# Antibody Fv substitutions against QueH

The target was epoxyqueuosine reductase QueH from Desulfarculus: MRLLLHICCAPCAIMPVADLRARGVEPMGLAFNPNVQPYVESARRQATLEQWAAAQELRLIVQDEYDPESWLRAVAWREHERCRLCYHQRLTRAAQVAKKGGFEAFGTTLLYSVRQKHELIAQVGRQVAAERGVEFFYCDWRPLWREGVAQSLAQKLYRQPYCGCIYSERDRFLGPPKAGRPGGKRIS

The starting Fv, with heavy (HC) and light (LC) chains each numbered sequentially, was: VH: EVQLVESGGGLVQPGGSLRLSCAASGFTFSDNSMHWVRQAPGKGLEWVSAISGTSVTTYYADSVKGRFTISRDNSKNTLYLQMNSLRAEDTAVYYCARATAIDNSKVFVLDVWGQGTLVTVSS VL: DIQMTQSPSSLSASVGDRVTITCQASQDIRNFLNWYQQKPGKAPKLLIYDATSLHTGVPSRFSGSGSGTDFTFTISSLQPEDIATYYCQQDYTRPRTFGQGTKVEIK

Predicted structure:
Amino acid sequence: MRLLLHICCAPCAIMPVADLRARGVEPMGLAFNPNVQPYVESARRQATLEQWAAAQELRLIVQDEYDPESWLRAVAWREHERCRLCYHQRLTRAAQVAKKGGFEAFGTTLLYSVRQKHELIAQVGRQVAAERGVEFFYCDWRPLWREGVAQSLAQKLYRQPYCGCIYSERDRFLGPPKAGRPGGKRIS
Amino acid sequence: EVQLVESGGGLVQPGGSLRLSCAASGFTFSDNSMHWVRQAPGKGLEWVSAISGTSVTTYYADSVKGRFTISRDNSKNTLYLQMNSLRAEDTAVYYCARATAIDNSKVFVLDVWGQGTLVTVSS
Amino acid sequence: DIQMTQSPSSLSASVGDRVTITCQASQDIRNFLNWYQQKPGKAPKLLIYDATSLHTGVPSRFSGSGSGTDFTFTISSLQPEDIATYYCQQDYTRPRTFGQGTKVEIK
Repeated sequence: MRLLLHICCAPCAIMPVADLRARGVEPMGLAFNPNVQPYVESARRQATLEQWAAAQELRLIVQDEYDPESWLRAVAWREHERCRLCYHQRLTRAAQVAKKGGFEAFGTTLLYSVRQKHELIAQVGRQVAAERGVEFFYCDWRPLWREGVAQSLAQKLYRQPYCGCIYSERDRFLGPPKAGRPGGKRIS
Repeated sequence: EVQLVESGGGLVQPGGSLRLSCAASGFTFSDNSMHWVRQAPGKGLEWVSAISGTSVTTYYADSVKGRFTISRDNSKNTLYLQMNSLRAEDTAVYYCARATAIDNSKVFVLDVWGQGTLVTVSS
Repeated sequence: DIQMTQSPSSLSASVGDRVTITCQASQDIRNFLNWYQQKPGKAPKLLIYDATSLHTGVPSRFSGSGSGTDFTFTISSLQPEDIATYYCQQDYTRPRTFGQGTKVEIK
């Protein structure tokens, strides 16, 4: 199988890539994570991924985009549904790259995370597959979470402190907002 | 300047053991996977083994699996090949080689090779 | 494992001749094929990657073509310093595998 694998970060790729290789599938990685703020965090995650991929001889397509205005405008007044838009953006790009490059399917390391909305990712993946005419490769890698964490620590990889977007950063450090009042605890 | 220097080759009897070393310099060793490739006298190249830059993943040719062990010590910039249960057909020059990403990480090539070290397995 | 078969196993040609070496993979490897040169007593040297791309510093008389299972390596005008054995090597799956080599000599 010729698989295009969207990769959210280096730690998230360890176990999915190892599992795919154990099954005899050599993935082509796609580094496309446009909604990671601020830029310094985005750049650090990208550099870590490129270094890690080289050490694993993992081929990687890099589509490095950073456009906070487009993201902020797209989720304005619907921030509680932002993750659907983020998954759709990433998975649509993966499907487009897979079709243009003649891959049989596309997948994502987002399916490895116990902290992501797994069922929503699967739903969006199936929707994008139907829209773009490319097979979505579903695999639930969450059972490998603990081993993946241990491996990332053993390799001394940078481990991101929040999902990626500025709202996830706020939620991580201040807690999510409640209706009619400011979110979270102050950090300083 | 990037350099790889093998050592540890020599004459050994069948069934014996030998450990090869490859000293690396001029680059960040842990950033690259490393390979052993051998060449029997008058014959072609045969890939033997590989190890990822982080040592997590190792690979072996079927001809050596179970007998050879690849390892690396990134603090010493050194690659190793422990060869056990040696056979006459293991007689070869053993090269270490660095795999390097080119074309924006789309291609990995063996771009730097050592001079080789001769292993002779003979009774 | 993917087998790589080169043809011919050896050849002799005159300086200035066009030399052609073929490489056949046992399965479709797309364009994931490299060509190496090994001069007598020396370690191999990368010439061509991705079937057609010249590595930095490689003279333009060397070229590669093909995809899928059938690949061709060409020296457009053979020079005395091109006396060597040439190897194809696939990079599509692990383990990487080499062709058996083609020895090129001057008549």

Every structure and every gain or loss in binding described here was computed, not measured.

Mutant 1. LC Arg96→Tyr replaced a salt bridge to target Glu57. The predicted effect on binding was positive, and the mutant became the incumbent. Tyr96 hydrogen-bonded to Glu57, while LC Arg94 gained a salt bridge to it. The glutamate thus kept a charged partner and may have been better served by one arginine and a hydroxyl.

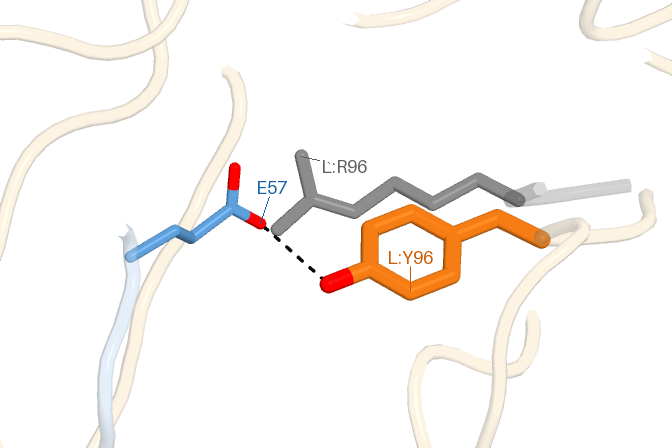
LC Arg96→Tyr beside target Glu57, with the old side chain gray, the new one orange and target residues blue. Here and below, any dashes link polar atoms that lie close in one sampled model; the text follows the consensus of the predictions, so the two can differ.

Mutant 2. HC Asn104→Ser shortened a residue in light contact with target Glu50, Leu60 and Val62. The computed effect on binding was unfavorable, and the incumbent stayed. Serine still grazed Glu50 and Leu60 but no longer reached Val62, although so faint a contact is an uncertain explanation.

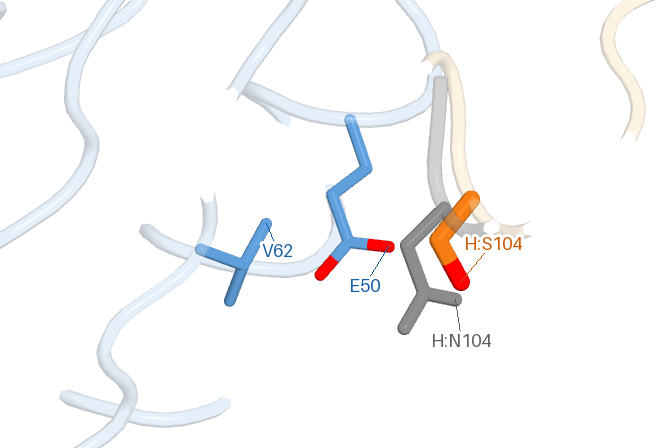
HC Asn104→Ser with target Glu50 and Val62.

Mutant 3. HC Ser52→Trp enlarged a CDR-H2 residue that just brushed target Ala55 and Gln56. Predicted binding deteriorated sharply against the incumbent. No reliable binding mode emerged, suggesting too little room for an indole beside this target helix.

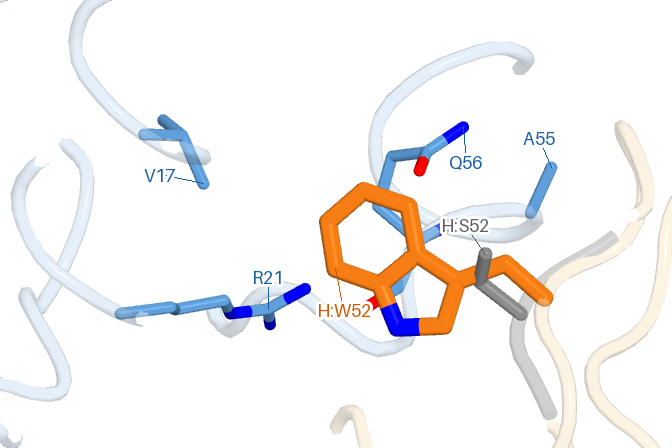
HC Ser52→Trp laid onto the incumbent's pose, with target Arg21, Ala55 and Gln56.

Mutant 4. HC Ser52→His put a smaller ring at the same site by target Ala55 and Gln56. Engagement with the target was predicted to fade greatly, and the mutant was dropped. It too could not be placed with confidence, so even an imidazole may have been too bulky.

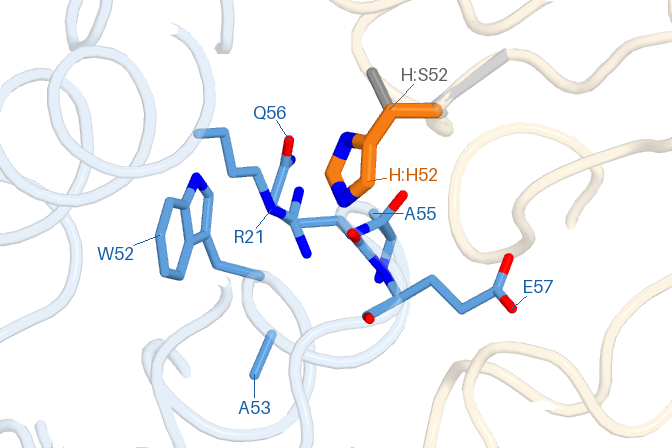
HC Ser52→His laid onto the incumbent's pose, with target Arg21, Ala55, Gln56 and Glu57.

Mutant 5. HC Asn32→Asp added a charge where the binder skimmed target Ala55. The mutant was expected to bind far less tightly than the incumbent and was discarded. Its placement was uncertain. Because the two side chains are nearly the same shape, the likely cause was the new charge or the lost amide donor.

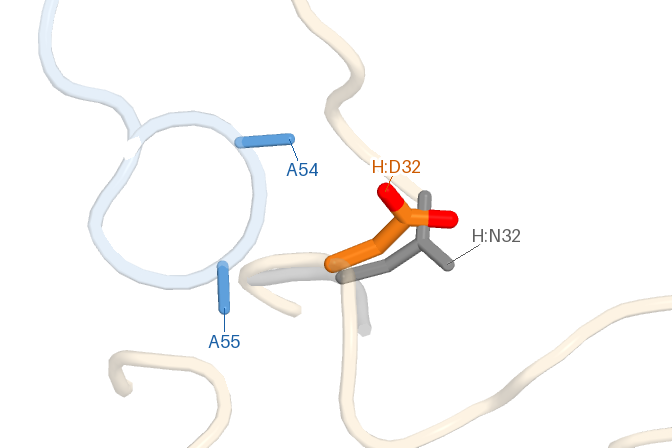
HC Asn32→Asp laid onto the incumbent's pose, with target Ala54 and Ala55.

Mutant 6. HC Asp31→Ser replaced a residue that hydrogen-bonded to target Gln51. The modelled effect on binding was positive, making this the incumbent. Serine lost that bond and only grazed target Ala54 and Ala55, so the contacts did not explain the gain. As mutant 5 also hinted, this stretch of helix may disfavor a nearby carboxylate.

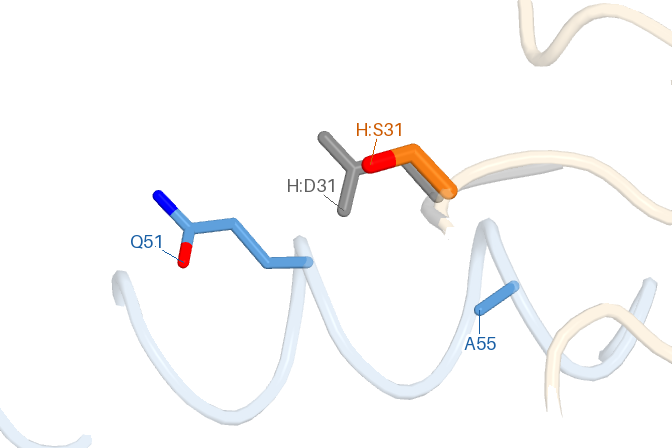
HC Asp31→Ser with target Gln51 and Ala55.

Mutant 7. HC Phe108→Gly removed a CDR-H3 ring that lay against target Ala54, Glu57, Leu58 and Arg59. The predicted effect was strongly unfavorable, and the ring was kept. No dependable complex was obtained, probably because a central packing surface had gone, and perhaps also because glycine loosened the loop.

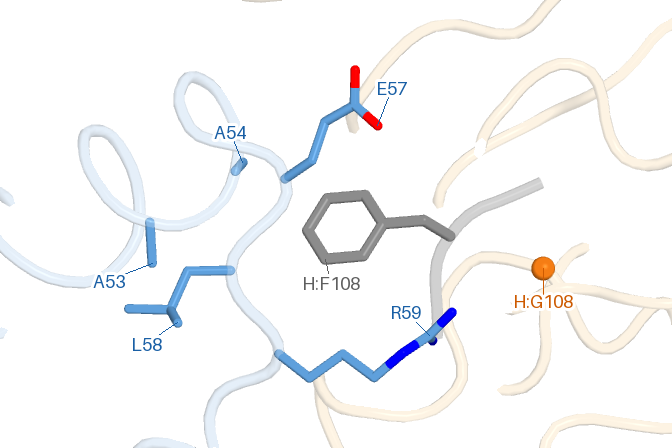
HC Phe108→Gly with target Ala54, Glu57, Leu58 and Arg59.

Mutant 8. HC Phe108→Ile exchanged the same ring, spanning target Ala54 and Glu57 to Arg59, for a branched aliphatic group. Computed binding fell far below the incumbent's. Isoleucine packed only against Glu57. HC His35 and HC Ala99 gained packing there too, but HC Ser105 lost its packing with target Leu60. Hydrophobicity without the ring's reach was apparently insufficient.

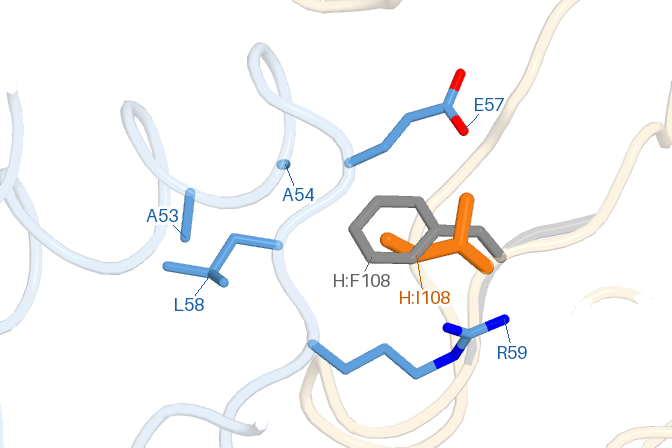
HC Phe108→Ile with target Ala54, Glu57, Leu58 and Arg59.

Mutant 9. HC Gly53→Asp, HC Thr57→Ile and LC Tyr92→Arg were combined. The glycine had made a backbone hydrogen bond with target Ala55, the threonine had brushed target Arg21, and the tyrosine had brushed target Arg2 and Arg59. Predicted engagement weakened greatly, and none was kept. The complex could not be modelled reliably. Crowding at the glycine and repulsion between arginines were both plausible, but could not be separated.

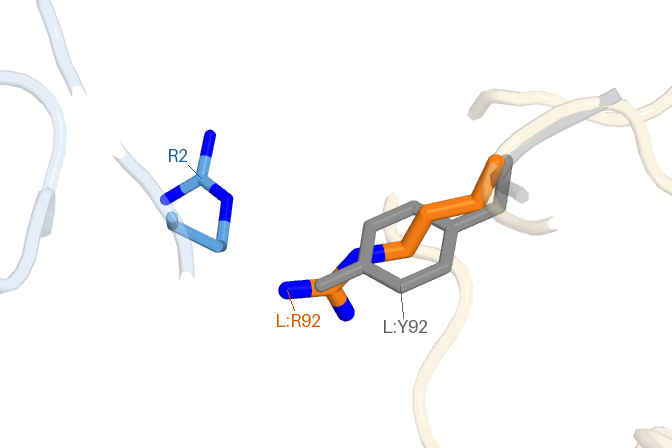
LC Tyr92→Arg laid onto the incumbent's pose, with target Arg2.

Mutant 10. HC Ser33→Lys, HC Ser52→Arg and HC Phe108→Leu altered, respectively, a hydrogen-bond partner of target Glu57, a residue resting on target Gln56, and the ring over target Ala54 and Glu57 to Arg59. The mutant was expected to bind much more weakly, so the incumbent stood. No convincing pose was found. Two long side chains may have overfilled tight sites, though no single substitution could be blamed.

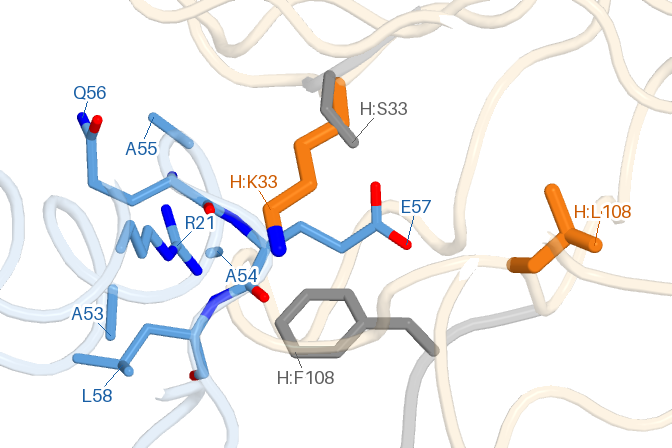
HC Phe108→Leu and HC Ser33→Lys laid onto the incumbent's pose, with target Arg21 and Ala53 through Leu58.

Mutant 11. HC Thr57→Asp changed a residue at the fringe of target Arg21, and HC Ser105→Gly changed one that packed against target Leu60 and hydrogen-bonded to its backbone. The predicted effect on binding was positive, and both were carried forward. Asp57 formed a salt bridge with Arg21, while HC Tyr59 lost its hydrogen bond to that arginine. Gly105 kept the backbone bond to Leu60, and HC Lys106 added another. Charge pairing and a more adaptable backbone may both have contributed.

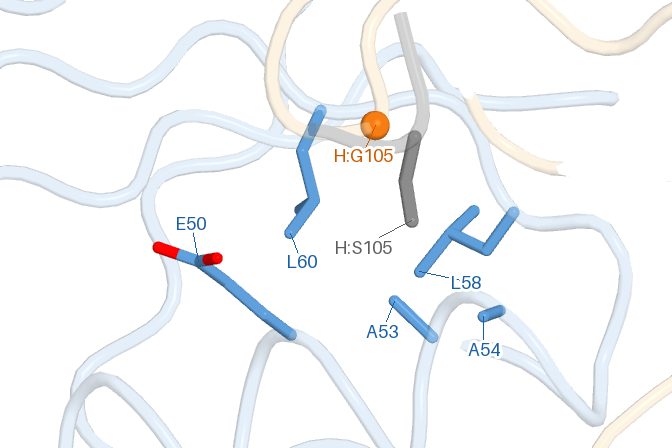
HC Ser105→Gly with target Ala54, Leu58 and Leu60.

Mutant 12. HC Ala99→Leu, HC Asn104→Ser and LC Asp91→Met came together. The alanine had grazed target Glu57, the asparagine had by now packed against target Val62, and the aspartate had held target Arg59 by a salt bridge and a backbone hydrogen bond. The computed effect was favorable, giving a new incumbent. Leu99 packed against Glu57, Ser104 retained Val62, and Met91 kept only the backbone bond. Nearby contacts shifted, with HC Ala101 taking over target Ala54 from HC Phe108. Since Ser104 alone had fared worse in an earlier background, the gain may have come from fuller packing and one less negative charge near Glu57.

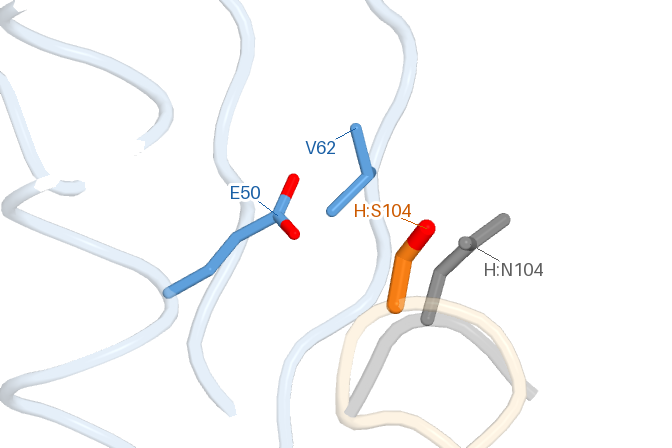
HC Asn104→Ser with target Glu50 and Val62.

Mutant 13. HC Phe108→Leu, this time alone, replaced the ring now covering target Glu57, Leu58 and Arg59. Modelled binding declined, and the incumbent remained. Leucine reached Glu57 and Arg59 but missed Leu58, and LC Arg94 lost its hydrogen bond to the Glu57 backbone. Leucine seemed only a partial substitute for the flat ring.

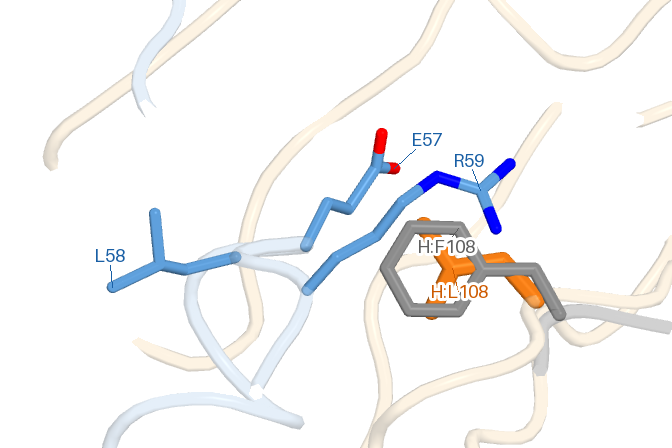
HC Phe108→Leu with target Glu57, Leu58 and Arg59.

Mutant 14. HC Ser31→Ala was paired with HC Phe108→Trp. The serine had skimmed target Ala54 and Ala55, and the phenylalanine had covered target Glu57 to Arg59. Engagement was predicted to drop steeply, and neither was kept. Both new residues touched the same partners as before, so the contacts gave no explanation. Strain from the larger ring or loss of the hydroxyl remained possibilities.

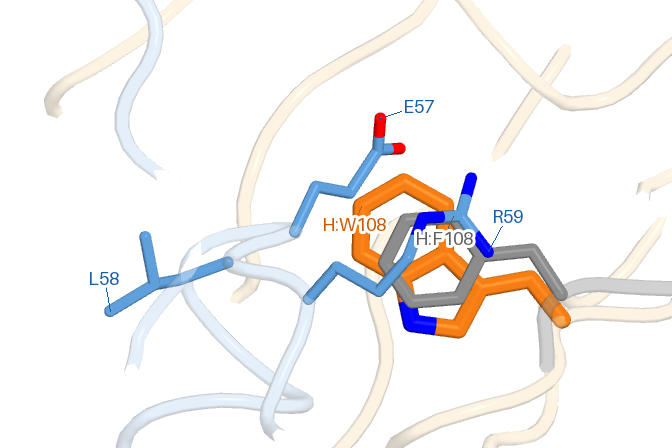
HC Phe108→Trp with target Glu57, Leu58 and Arg59.

Mutant 15. HC Ser31→Leu and HC Ala50→Asn changed marginal contacts, the first with target Ala54 and Ala55 and the second with target Glu57. They were joined by LC Arg94→His, at a residue that sat near target Arg21, formed salt bridges with target Glu26 and Glu57, and hydrogen-bonded to the Glu57 backbone. The mutant was expected to bind far less tightly and was set aside. Leu31 made only light contacts, while Asn50 and His94 each hydrogen-bonded to Glu57. Losing both salt bridges was a likely cost, though it was not tested alone.

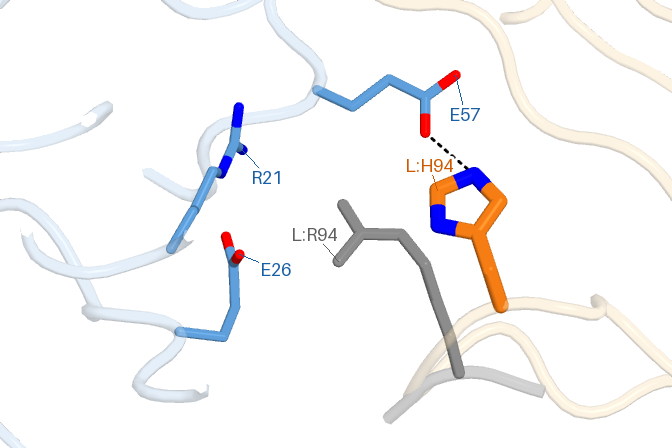
LC Arg94→His with target Arg21, Glu26 and Glu57.

Mutant 16. HC Ser52→Val and HC Phe108→Lys replaced the serine against target Gln56 and the ring over target Glu57 to Arg59. The predicted effect on binding was strongly negative, leaving the incumbent in place. Valine packed against Gln56 and Glu57. Lysine hydrogen-bonded to the Glu57 backbone but missed Leu58 and brought a positive charge close to Arg59. LC Asp28 gained a salt bridge to target Arg2, while HC Asp57 lost its bridge to target Arg21. Repulsion and crowding may both have played a part.

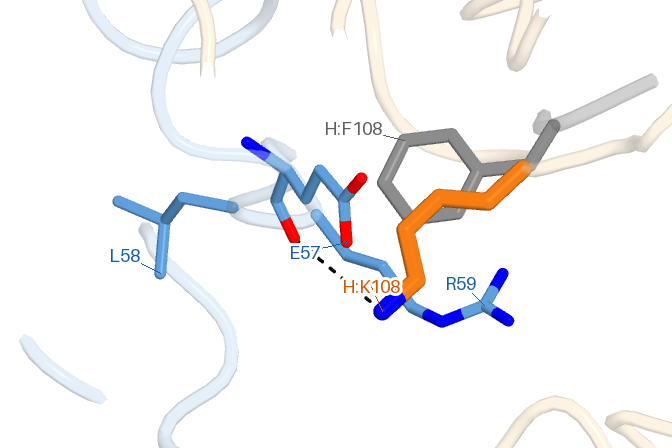
HC Phe108→Lys with target Glu57, Leu58 and Arg59.

Mutant 12 was the best design overall, with a confidently modelled interface and far better predicted binding than the start. It carried HC Asp31→Ser, Thr57→Asp, Ala99→Leu, Asn104→Ser and Ser105→Gly, plus LC Asp91→Met and Arg96→Tyr.

Its sequence was: VH: EVQLVESGGGLVQPGGSLRLSCAASGFTFSSNSMHWVRQAPGKGLEWVSAISGTSVDTYYADSVKGRFTISRDNSKNTLYLQMNSLRAEDTAVYYCARLTAIDSGKVFVLDVWGQGTLVTVSS VL: DIQMTQSPSSLSASVGDRVTITCQASQDIRNFLNWYQQKPGKAPKLLIYDATSLHTGVPSRFSGSGSGTDFTFTISSLQPEDIATYYCQQMYTRPYTFGQGTKVEIK

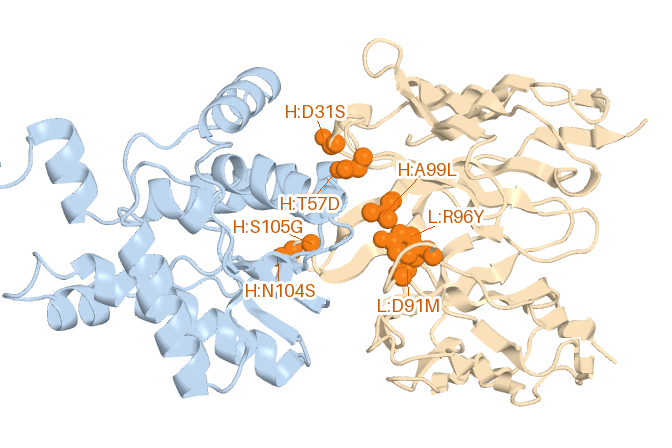
The final complex, with the target pale blue, the binder pale orange and side chains that differ from the start as orange spheres.

The predictions favored a binder centered on the target's Glu57–Arg59 loop. Glu57 took hydrogen bonds from HC Ser33, HC His35 and LC Tyr96, packing from HC Leu99, and a salt bridge from LC Arg94, which also paired with target Glu26. Phenylalanine at HC 108 covered the loop, and every mutant lacking it fared worse. Backbone hydrogen bonds secured target Ala55 through HC Gly53 and target Leu60 through HC Gly105 and Lys106. The better designs also offered target Arg21 a carboxylate at HC 57, whereas target Arg59 did not appear to need one.

Beside the target's Ala54–Gln56 helix, the predictions favored small, uncharged residues, notably serine at HC 31 and HC 52. They argued against bulk at HC 52 and aspartate at HC 31 or HC 32. Less certainly, because these changes came only in combinations, they also argued against giving up LC Arg94 or adding positive charge near the target's arginines.